Designing a nanobody against a thiamine diphosphokinase

How can a binder grip a protein surface on which oily and charged side chains sit side by side? This site on a thiamine diphosphokinase from Lactobacillaceae mixes leucine, isoleucine and phenylalanine with acidic and basic residues. Covering nonpolar groups can help binding, but covering a charge costs it its water and usually calls for a polar partner in return.

Target sequence: MKRVNLLAGGPIEQWAPELQKPTQITGQWVTADRGTWRLLQKGIVPTVAVGDFDSLTPAERQQVQEQVGDIRAVQAEKDETDTQLALSIALEELAADQVVIYGATGGRLDHFLANLFMPLEERFKPFLNRLEMRDSQNTIRFYLPGDYQIAKEVDKKYLAFIPLTPTTDLNLIDEKYPLHHFDTEVPISWASNEFIGATGRFNFKTGIVAVIQSTD

Starting nanobody (VHH) sequence: QVQLVESGGGLVQAGGSLRLSCAASGRTSSLRAMGWFRQAQGKEREFVATIFEISRFAYYTNSVKGRFTISRDDATNTVYLQMNSLKPEDTAIYYCAAITIESRGNYYDPDSYAYWGQGTQVTVSS

In silico complex, binder last:
């Protein structure tokens, strides 16, 4: 299993706790925007950094250019973000089996929604089951139709199932609040569910479902 | 399944140009890269150029950098290799190849490529 970590530019106060010691996180790093500078300040040189770094001071920009051997920028005529480009590099060039995305939440809601919707884009959809987003309170994973058993994360009390697209036959089988044969044409959040034990089972026939494990 | 069909090979004088095409058909949404390898008579197949499907970054072997350009047309699922300033040592059979999203291999390793075309001959006369 090849893990690649993607650090985007979201606020540090929303970082997952493991980012206090990111040298203990396995895998290569790809960074976007301000995530590049922040990872360097933690003593890690990313394999690839994406951005033009306009938000950095000239001195900060110089350090990035001196330390990072592979810097990419979004082409001016393409309508994509640095995070989208970073994700494509992680999936295609680094051939990641898993991409863990940090720094994708907090701050402006329009940036968060853009990140949340990336797995739904036609270009990323074939990879969506490889994507995980993490922050200080949340782990988000994405699922194509199937039957799944998921493990409870130790520090996460709550469990949510969120059809992101039209979805048929969603079943929550052994969670605290079961659901049977649920269909929807619109996104809905089945929030504040919980694991009964160490695992939970769910399945569905069509659609794309996000599953969020969270804590206060 | 994916099928790859090359075209555009031929005979050209040194210093000339040639454009190869590779049309992909079938389950092309399962691909993460398409590229070109070449094999000169009596030699092993060698990497020439590859372009990634989403990022569109391209990589080239050193001997062709600045002379060859790989590009992609999404409307026709076709990858092109524009070969300029051709040299006699560029003479080879050129193969189109593709890497699937399941492959973990590097783009310069022929073992990473699941699909191969039939090859097209390029001959550069001195």
């Amino acid at each position: 299993m090849k893990r690649v970590n993607l650090l985007a530019g979201g606020p540090i106060e929303q970082w997952a706790p493991e980012l206090q010691k990111p040298t203990q996180i396995t895998g290569q790093w790809v960074t976007a925007d301000r995530g590049t500078w922040r990872l360097l300040q933690k003593g890690i040189v990313p394999t690839v950094a994406v951005g033009d770094f306009d938000s950095l001071t000239p001195a900060e920009r110089q350090q990035v250019q001196e330390q990072v051997g592979d810097i990419r920028a979004v082409q001016a005529e393409k309508d994509e973000t640095d995070t989208q480009l970073a994700l494509s590099i992680a999936l295609e060039e680094l051939a990641a089996d898993q991409v863990v995305i940090y720094g994708a939440t907090g701050g402006r809601l329009d940036h968060f929604l853009a990140n949340l919707f990336m797995p739904l884009e036609e270009r990323f959809k074939p990879f969506l089951n490889r994507l995980e987003m993490r922050d200080s309170q949340n782990t988000i994973r994405f699922y194509l139709p199937g039957d799944y058993q998921i493990a409870k994360e130790v520090d996460k009390k709550y469990l949510a199932f969120i059809p992101l697209t039209p979805t048929t036959d969603l079943n929550l089988i052994d969670e605290k609040y079961p659901l049977h044969h649920f269909d929807t044409e619109v996104p809905i959040s089945w929030a504040s569910n919980e694991f009964i034990g160490a695992t939970g089972r769910f399945n569905f026939k069509t659609g794309i479902v996000a599953v969020i494990q969270s804590t206060d | 399944q994916v099928q790859l069909v090359e075209s555009g090979g031929g005979l050209v004088q040194a210093g000339g140009s040639l454009r190869l095409s590779c049309a992909a058909s079938g389950r092309t949404s399962s691909l993460r890269a398409m590229g070109w390898f070449r094999q000169a008579q009596g030699k092993e197949r060698e990497f020439v150029a590859t372009i990634f499907e989403i990022s569109r970054f391209a990589y080239y072997t050193n001997s062709v950098k600045g002379r060859f350009t790989i590009s992609r047309d999404d409307a026709t699922n076709t990858v092109y290799l524009q070969m300029n300033s051709l040299k006699p040592e560029d003479t080879a059979i050129y193969y189109c190849a593709a890497i699937t999203i399941e492959s973990r291999g590097n783009y310069y390793d022929p073992d990473s490529y699941a699909y191969w075309g039939q090859g097209t001959q390029v001959t550069v006369s001195s």

Residues are numbered sequentially along each chain, without an antibody numbering scheme. All structures and outcomes here are computed predictions, and real binding may differ.

In the starting model, the binder's CDR2 lies against a helical stretch of the target that includes S88, I89, E92 and E93. CDR1 also reaches the target's E92, while CDR3 meets its D97, F127 and R130. Each candidate carries one or more substitutions in the binder and is compared with the incumbent, the best design up to that point.

What does S55R do in CDR2?

Prediction: The candidate is a poorer predicted binder and is dropped. The backbone of binder S55 hydrogen-bonds to the target's E92, whereas the arginine variant cannot be placed reliably on the target. A positive charge might seem suited to nearby glutamates, but arginine may be too large for this position.

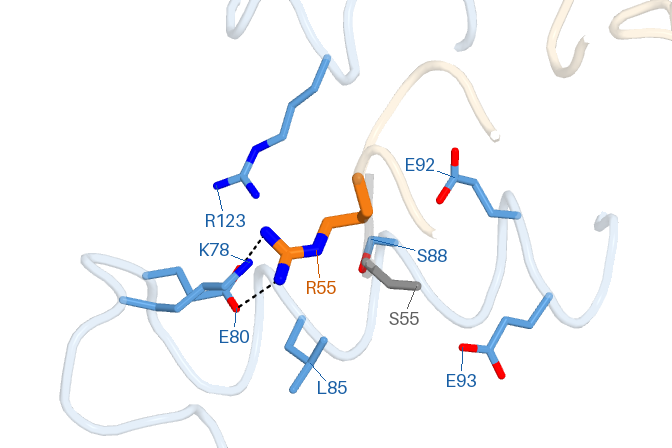
S55R near target S88, E92 and E93, with the old side chain gray, the new one orange and target residues blue. In every panel, a dashed line is a polar contact in that particular model; only those that persist from model to model count as bonds in the text.

How does R32Y fare in CDR1?

Prediction: Predicted affinity falls, so R32 stays. This binder arginine rests against the target's E92 and hydrogen-bonds to its backbone. With tyrosine, the binding arrangement becomes uncertain. A rigid, neutral ring probably cannot reproduce the reach and hydrogen bonding of arginine.

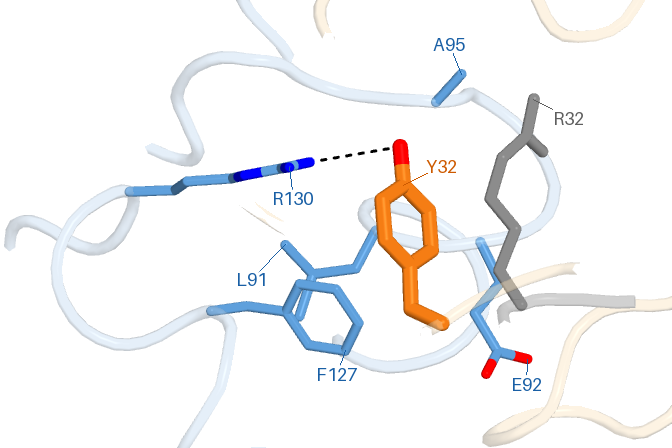
R32Y with target L91, E92, A95, F127 and R130.

What follows from E53N in CDR2?

Prediction: Predicted binding is greatly improved, and this candidate becomes the incumbent. Both residues hydrogen-bond through their backbone to the target's E92, so the contacts do not explain the gain. A plausible inference is that the neutral amide relieves repulsion between the binder's glutamate and the target's acidic E92 and E93.

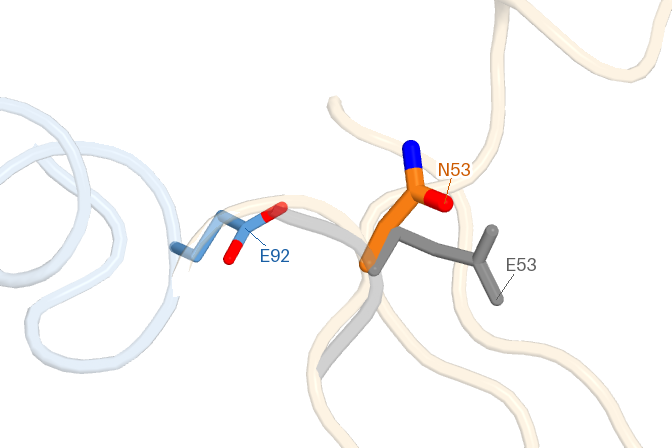
E53N beside target E92.

What is the effect of I54L, one residue along?

Prediction: Predicted binding is essentially unchanged, and isoleucine stays. Leucine keeps the backbone hydrogen bond to the target's E92 and the packing against E92, R123 and F124, but loses S88. Elsewhere, binder F57 leaves target I89, and binder R104 settles against target D97 while nearing the like-charged R130. The two aliphatic isomers seem similarly suited here.

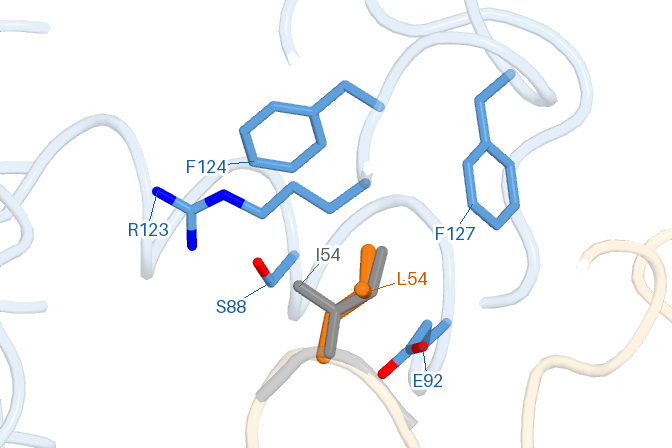
I54L among target S88, E92, R123, F124 and F127.

How does S55K compare with the incumbent?

Prediction: It is a much poorer predicted binder and is discarded. Where serine's backbone bonds to the target's E92, lysine leaves no dependable model of the complex. Together with the arginine result, this suggests that a long, charged side chain fits poorly so close to the target helix.

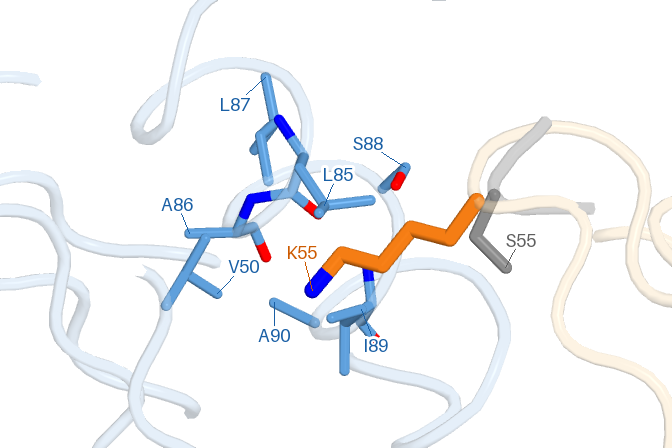
S55K laid onto the incumbent's pose, with target L85, S88 and I89 among the residues drawn.

What happens with F57S in CDR2?

Prediction: Predicted affinity rises sharply, giving a new incumbent that carries E53N/F57S. The phenylalanine lay against the target's R72, L85 and I89. Serine gives up that packing and hydrogen-bonds to the target's R72 and E93, while binder S55 now rests against target S88. A small hydroxyl probably serves these charged neighbors better than a ring does, and may let the loop sit closer.

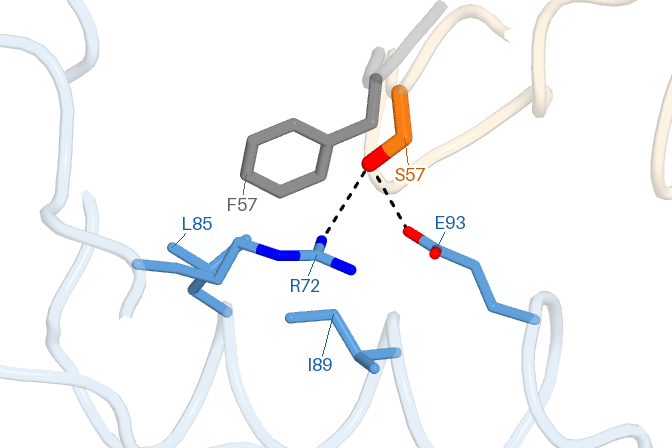
F57S with target R72, L85, I89 and E93.

What comes of F52Y/S55Y/R56K/S103V?

Prediction: The combination is computed to be highly unfavorable and is not kept. In the incumbent, binder F52 packs against the target's E92 and E93, and binder S55 touches S88 and hydrogen-bonds to both glutamates. Binder R56 and S103 only graze target K78 and A95, respectively. The candidate has no trustworthy bound arrangement. Tyrosine's bulk at 55 is a reasonable suspect, but no single substitution can be blamed.

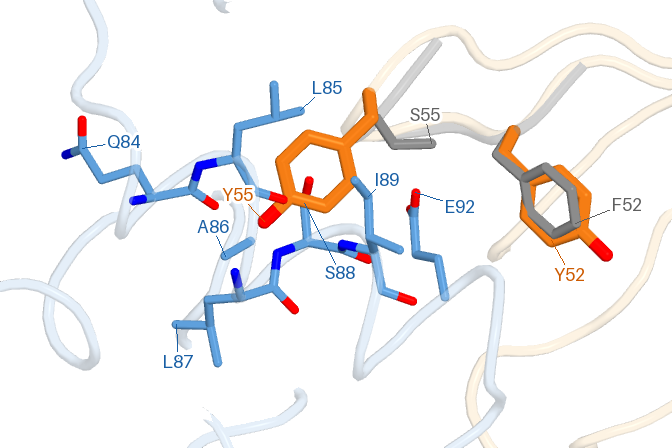
S55Y and F52Y laid onto the incumbent's pose, near target L85, S88, I89 and E92.

What does A58T do in CDR2?

Prediction: The candidate performs about as well as the incumbent in silico, and alanine stays. Neither residue makes lasting contact with the target, although both neighbors in the binder's chain do. The added methyl and hydroxyl apparently have nothing on the target to engage.

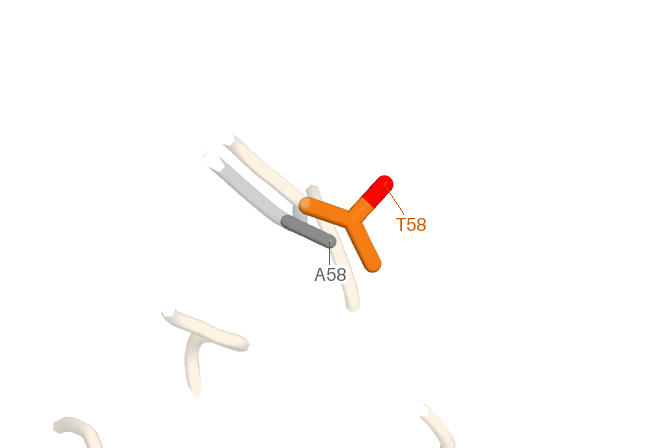
A58T, with no target residue near enough to draw.

How does R104S fare in CDR3?

Prediction: Predicted affinity holds roughly level, and R104 is retained. The arginine packs against the target's D97 and forms a salt bridge with it, but also sits near the target's positive R130. Serine merely brushes target A95, and binder R56 now approaches the like-charged target K78. The salt bridge seems to bring little net benefit, perhaps because water and the neighboring positive charge offset it.

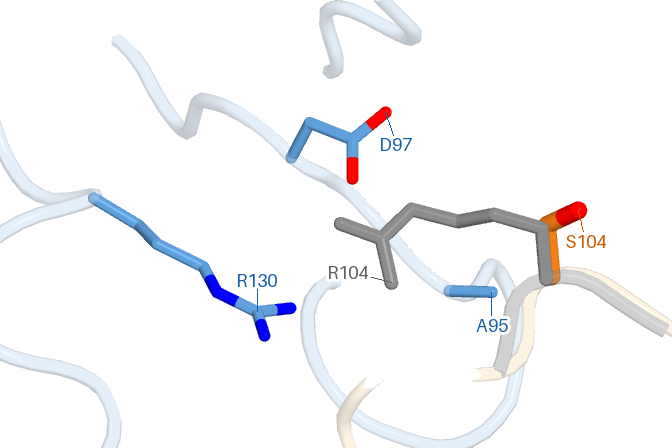
R104S with target A95, D97 and R130.

What is the effect of I54K?

Prediction: Predicted binding is severely reduced, and the substitution is rejected. Binder I54 nestles among the target's S88, E92, R123 and F124, while the lysine variant has no well-defined placement. Lysine would probably bring a partly buried positive charge close to target R123, in a spot suited to a nonpolar group.

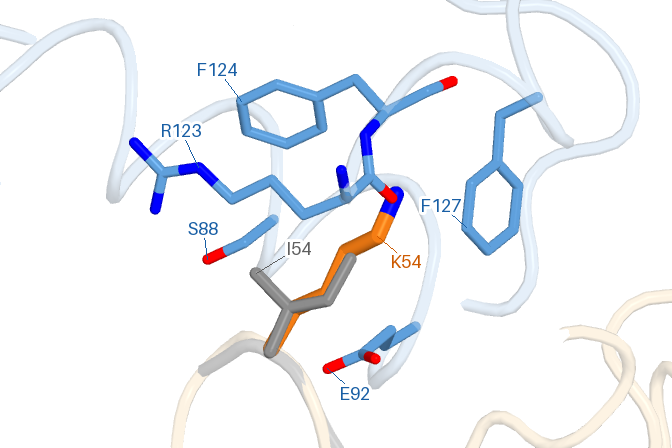
I54K laid onto the incumbent's pose, among target S88, E92, R123, F124 and F127.

What about I54H?

Prediction: This candidate underperforms in silico, so I54 remains. Histidine keeps the backbone bond to the target's E92, adds hydrogen bonding to E92 and K78, and still packs against E92 and R123, but loses S88 and F124. Binder S55 picks up target I89, and binder R56 nears target K78, a like charge. The added polar contacts apparently do not repay the lost nonpolar fit.

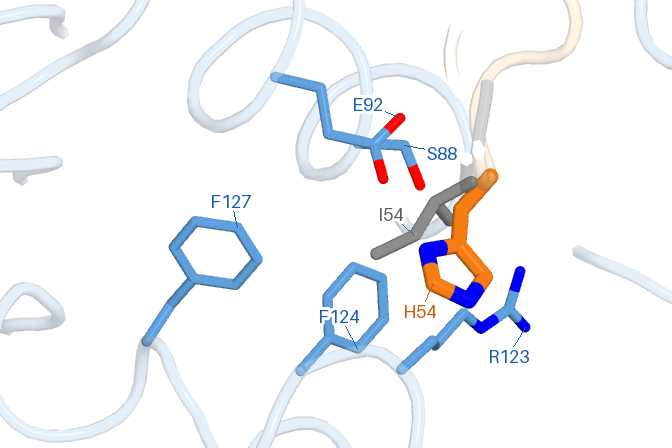
I54H with target S88, E92, R123, F124 and F127.

What follows from N53M/I54L/T100S/Y107H?

Prediction: This is a better predicted binder, and all four substitutions pass into the new incumbent. Binder M53 keeps the backbone bond to the target's E92 and, like asparagine, is uncharged. Binder L54 preserves isoleucine's contacts and also reaches target F127. Positions 100 and 107 in CDR3 have no persistent target contact before or after. Binder S55 loses target S88, and binder R56 lies near target K78. The extra packing may help, but I54L alone made no difference in an earlier background, so the credit belongs to the set.

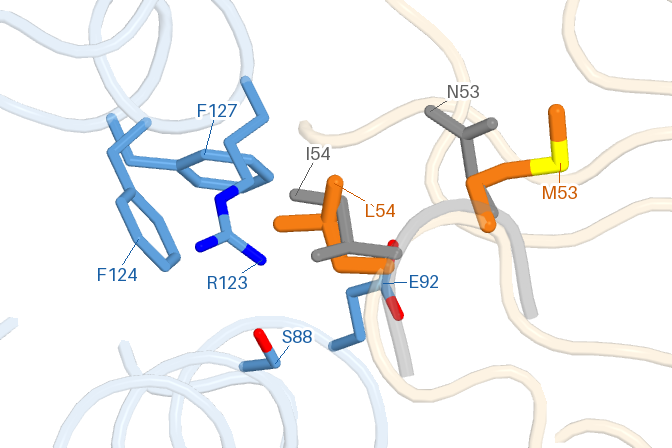
I54L and N53M with target S88, E92, R123, F124 and F127.

How does F52W/L54D/Y59F/R104H compare?

Prediction: Predicted affinity drops steeply, and the incumbent stands. No reliable complex emerges to replace the packing of binder F52 on the target's glutamates, the fit of L54 against target F124 and F127, the hydrogen bonds from Y59 to target R72 and E93, or the R104 salt bridge to target D97. Aspartate puts a charge in a largely nonpolar niche, phenylalanine lacks tyrosine's hydroxyl, and tryptophan adds bulk. Any of these could contribute, and their effects cannot be separated.

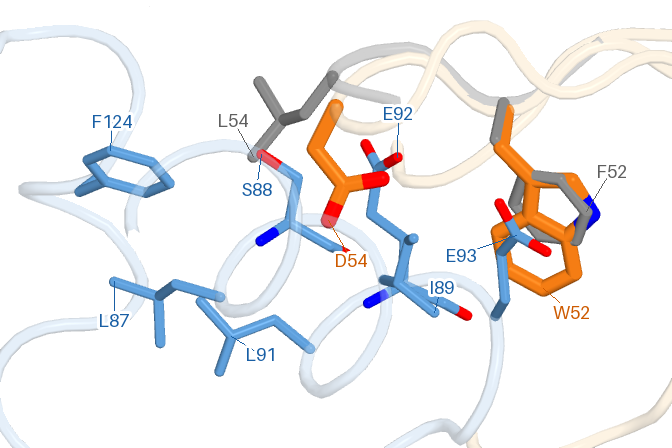
L54D and F52W laid onto the incumbent's pose, near target S88, E92, E93 and F124.

What does N106S do in CDR3?

Prediction: Predicted binding is about the same, and asparagine stays. Neither side chain consistently touches the target, so exchanging one small polar group for another probably leaves the interface alone.

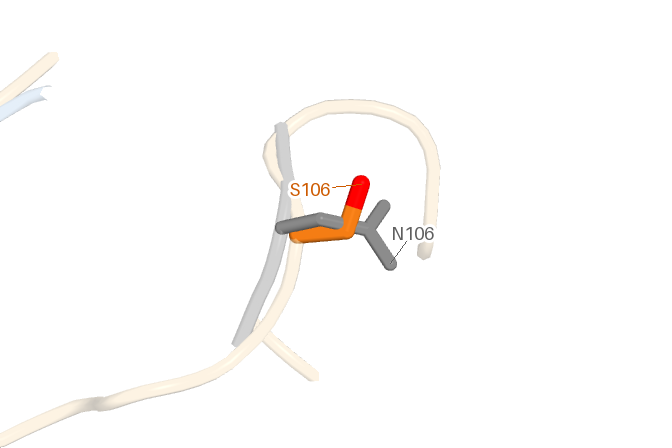
N106S, with no target residue within drawing range.

What happens with S55V?

Prediction: The substitution is computed to be unfavorable and is set aside. Valine keeps the backbone bond to the target's E92 and packs against S88, I89 and E93, but lacks serine's hydrogen bond to E93. Binder L54 also loses target F127, and binder S57 loses its bond to target R72. Even modest extra bulk seems to displace the loop, consistent with the results for larger residues here.

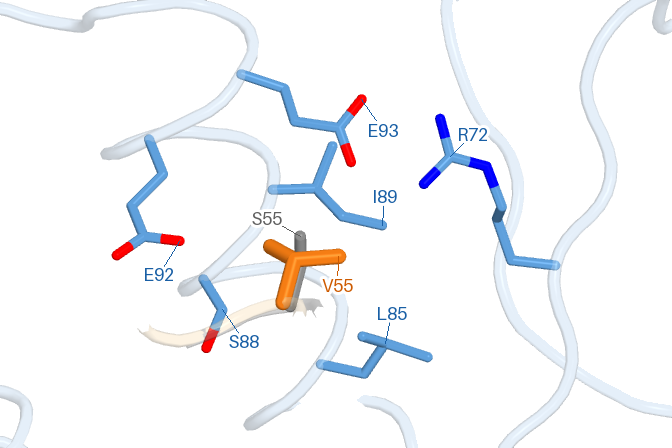
S55V with target R72, L85, S88, I89, E92 and E93.

What is the effect of R104F?

Prediction: There is no clear change in predicted affinity, and R104 stays. Phenylalanine trades the salt bridge to the target's D97 for packing against A95, A96, D97 and R130. Binder E102 gains a salt bridge to target R130, while binder L54 loses target F127. These changes may cancel, and the serine result also suggests that this position is permissive.

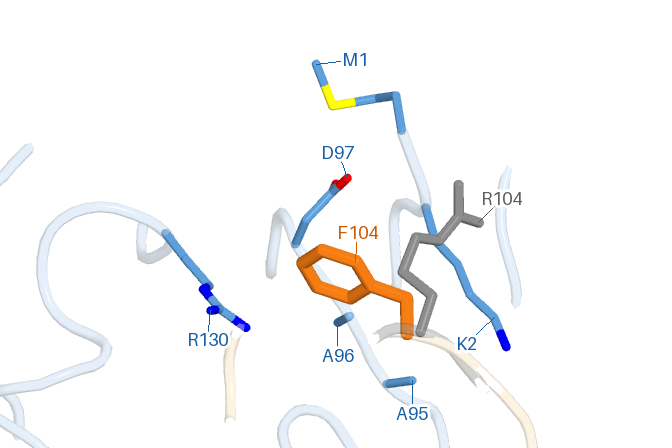
R104F with target A95, A96, D97 and R130.

How does N106T fare?

Prediction: It is neither a better nor a poorer predicted binder, and it is not adopted. Threonine, like asparagine, makes no regular contact with the target. Binder L54 loses target F127 without evident cost, which cautions against making too much of that contact.

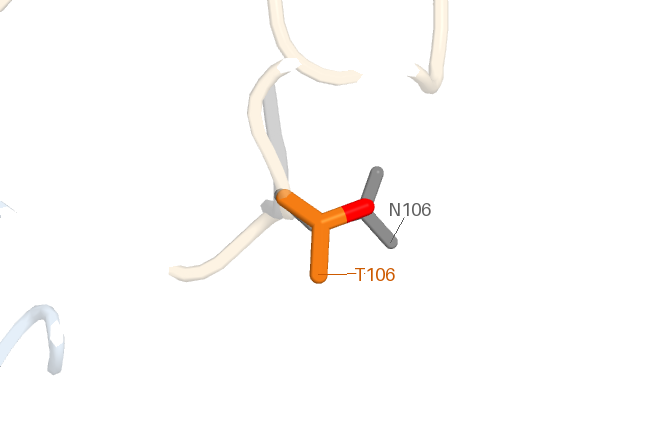
N106T, with no target residue close enough to be shown.

The best design overall carries E53M/I54L/F57S/T100S/Y107H relative to the start. It is a far better predicted binder than the starting nanobody, and its interface is modelled with confidence.

Final sequence: QVQLVESGGGLVQAGGSLRLSCAASGRTSSLRAMGWFRQAQGKEREFVATIFMLSRSAYYTNSVKGRFTISRDDATNTVYLQMNSLKPEDTAIYYCAAISIESRGNHYDPDSYAYWGQGTQVTVSS

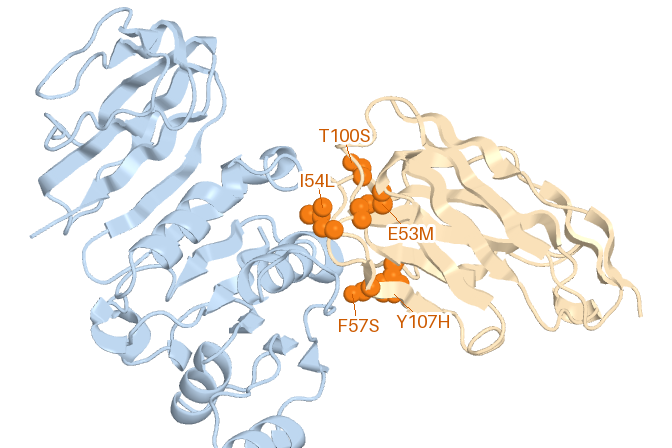
The final complex, with the target pale blue, the binder pale orange and side chains that differ from the start as orange spheres.

What does this target want from a binder? The predictions favor a CDR2 fitted closely around the target's E92, which hydrogen-bonds to the backbone of binder positions 53, 54 and 55, with R32 and F52 packed alongside. They favor an uncharged residue at 53 over glutamate, and isoleucine or leucine at 54 against target R123 and F124. Small hydroxyl side chains are preferred at 55 and 57, where serines, together with Y59, supply hydrogen bonds to the target's E93 and R72.

In CDR3, binder I101 contacts target F127 and R130, though it was never varied. Position 104 accepts arginine, serine or phenylalanine, and the substitutions tried at 58 and 106 make little predicted difference. The predictions argue against tyrosine at 32, charged or polar side chains at 54, residues larger than serine at 55, and a return to phenylalanine at 57.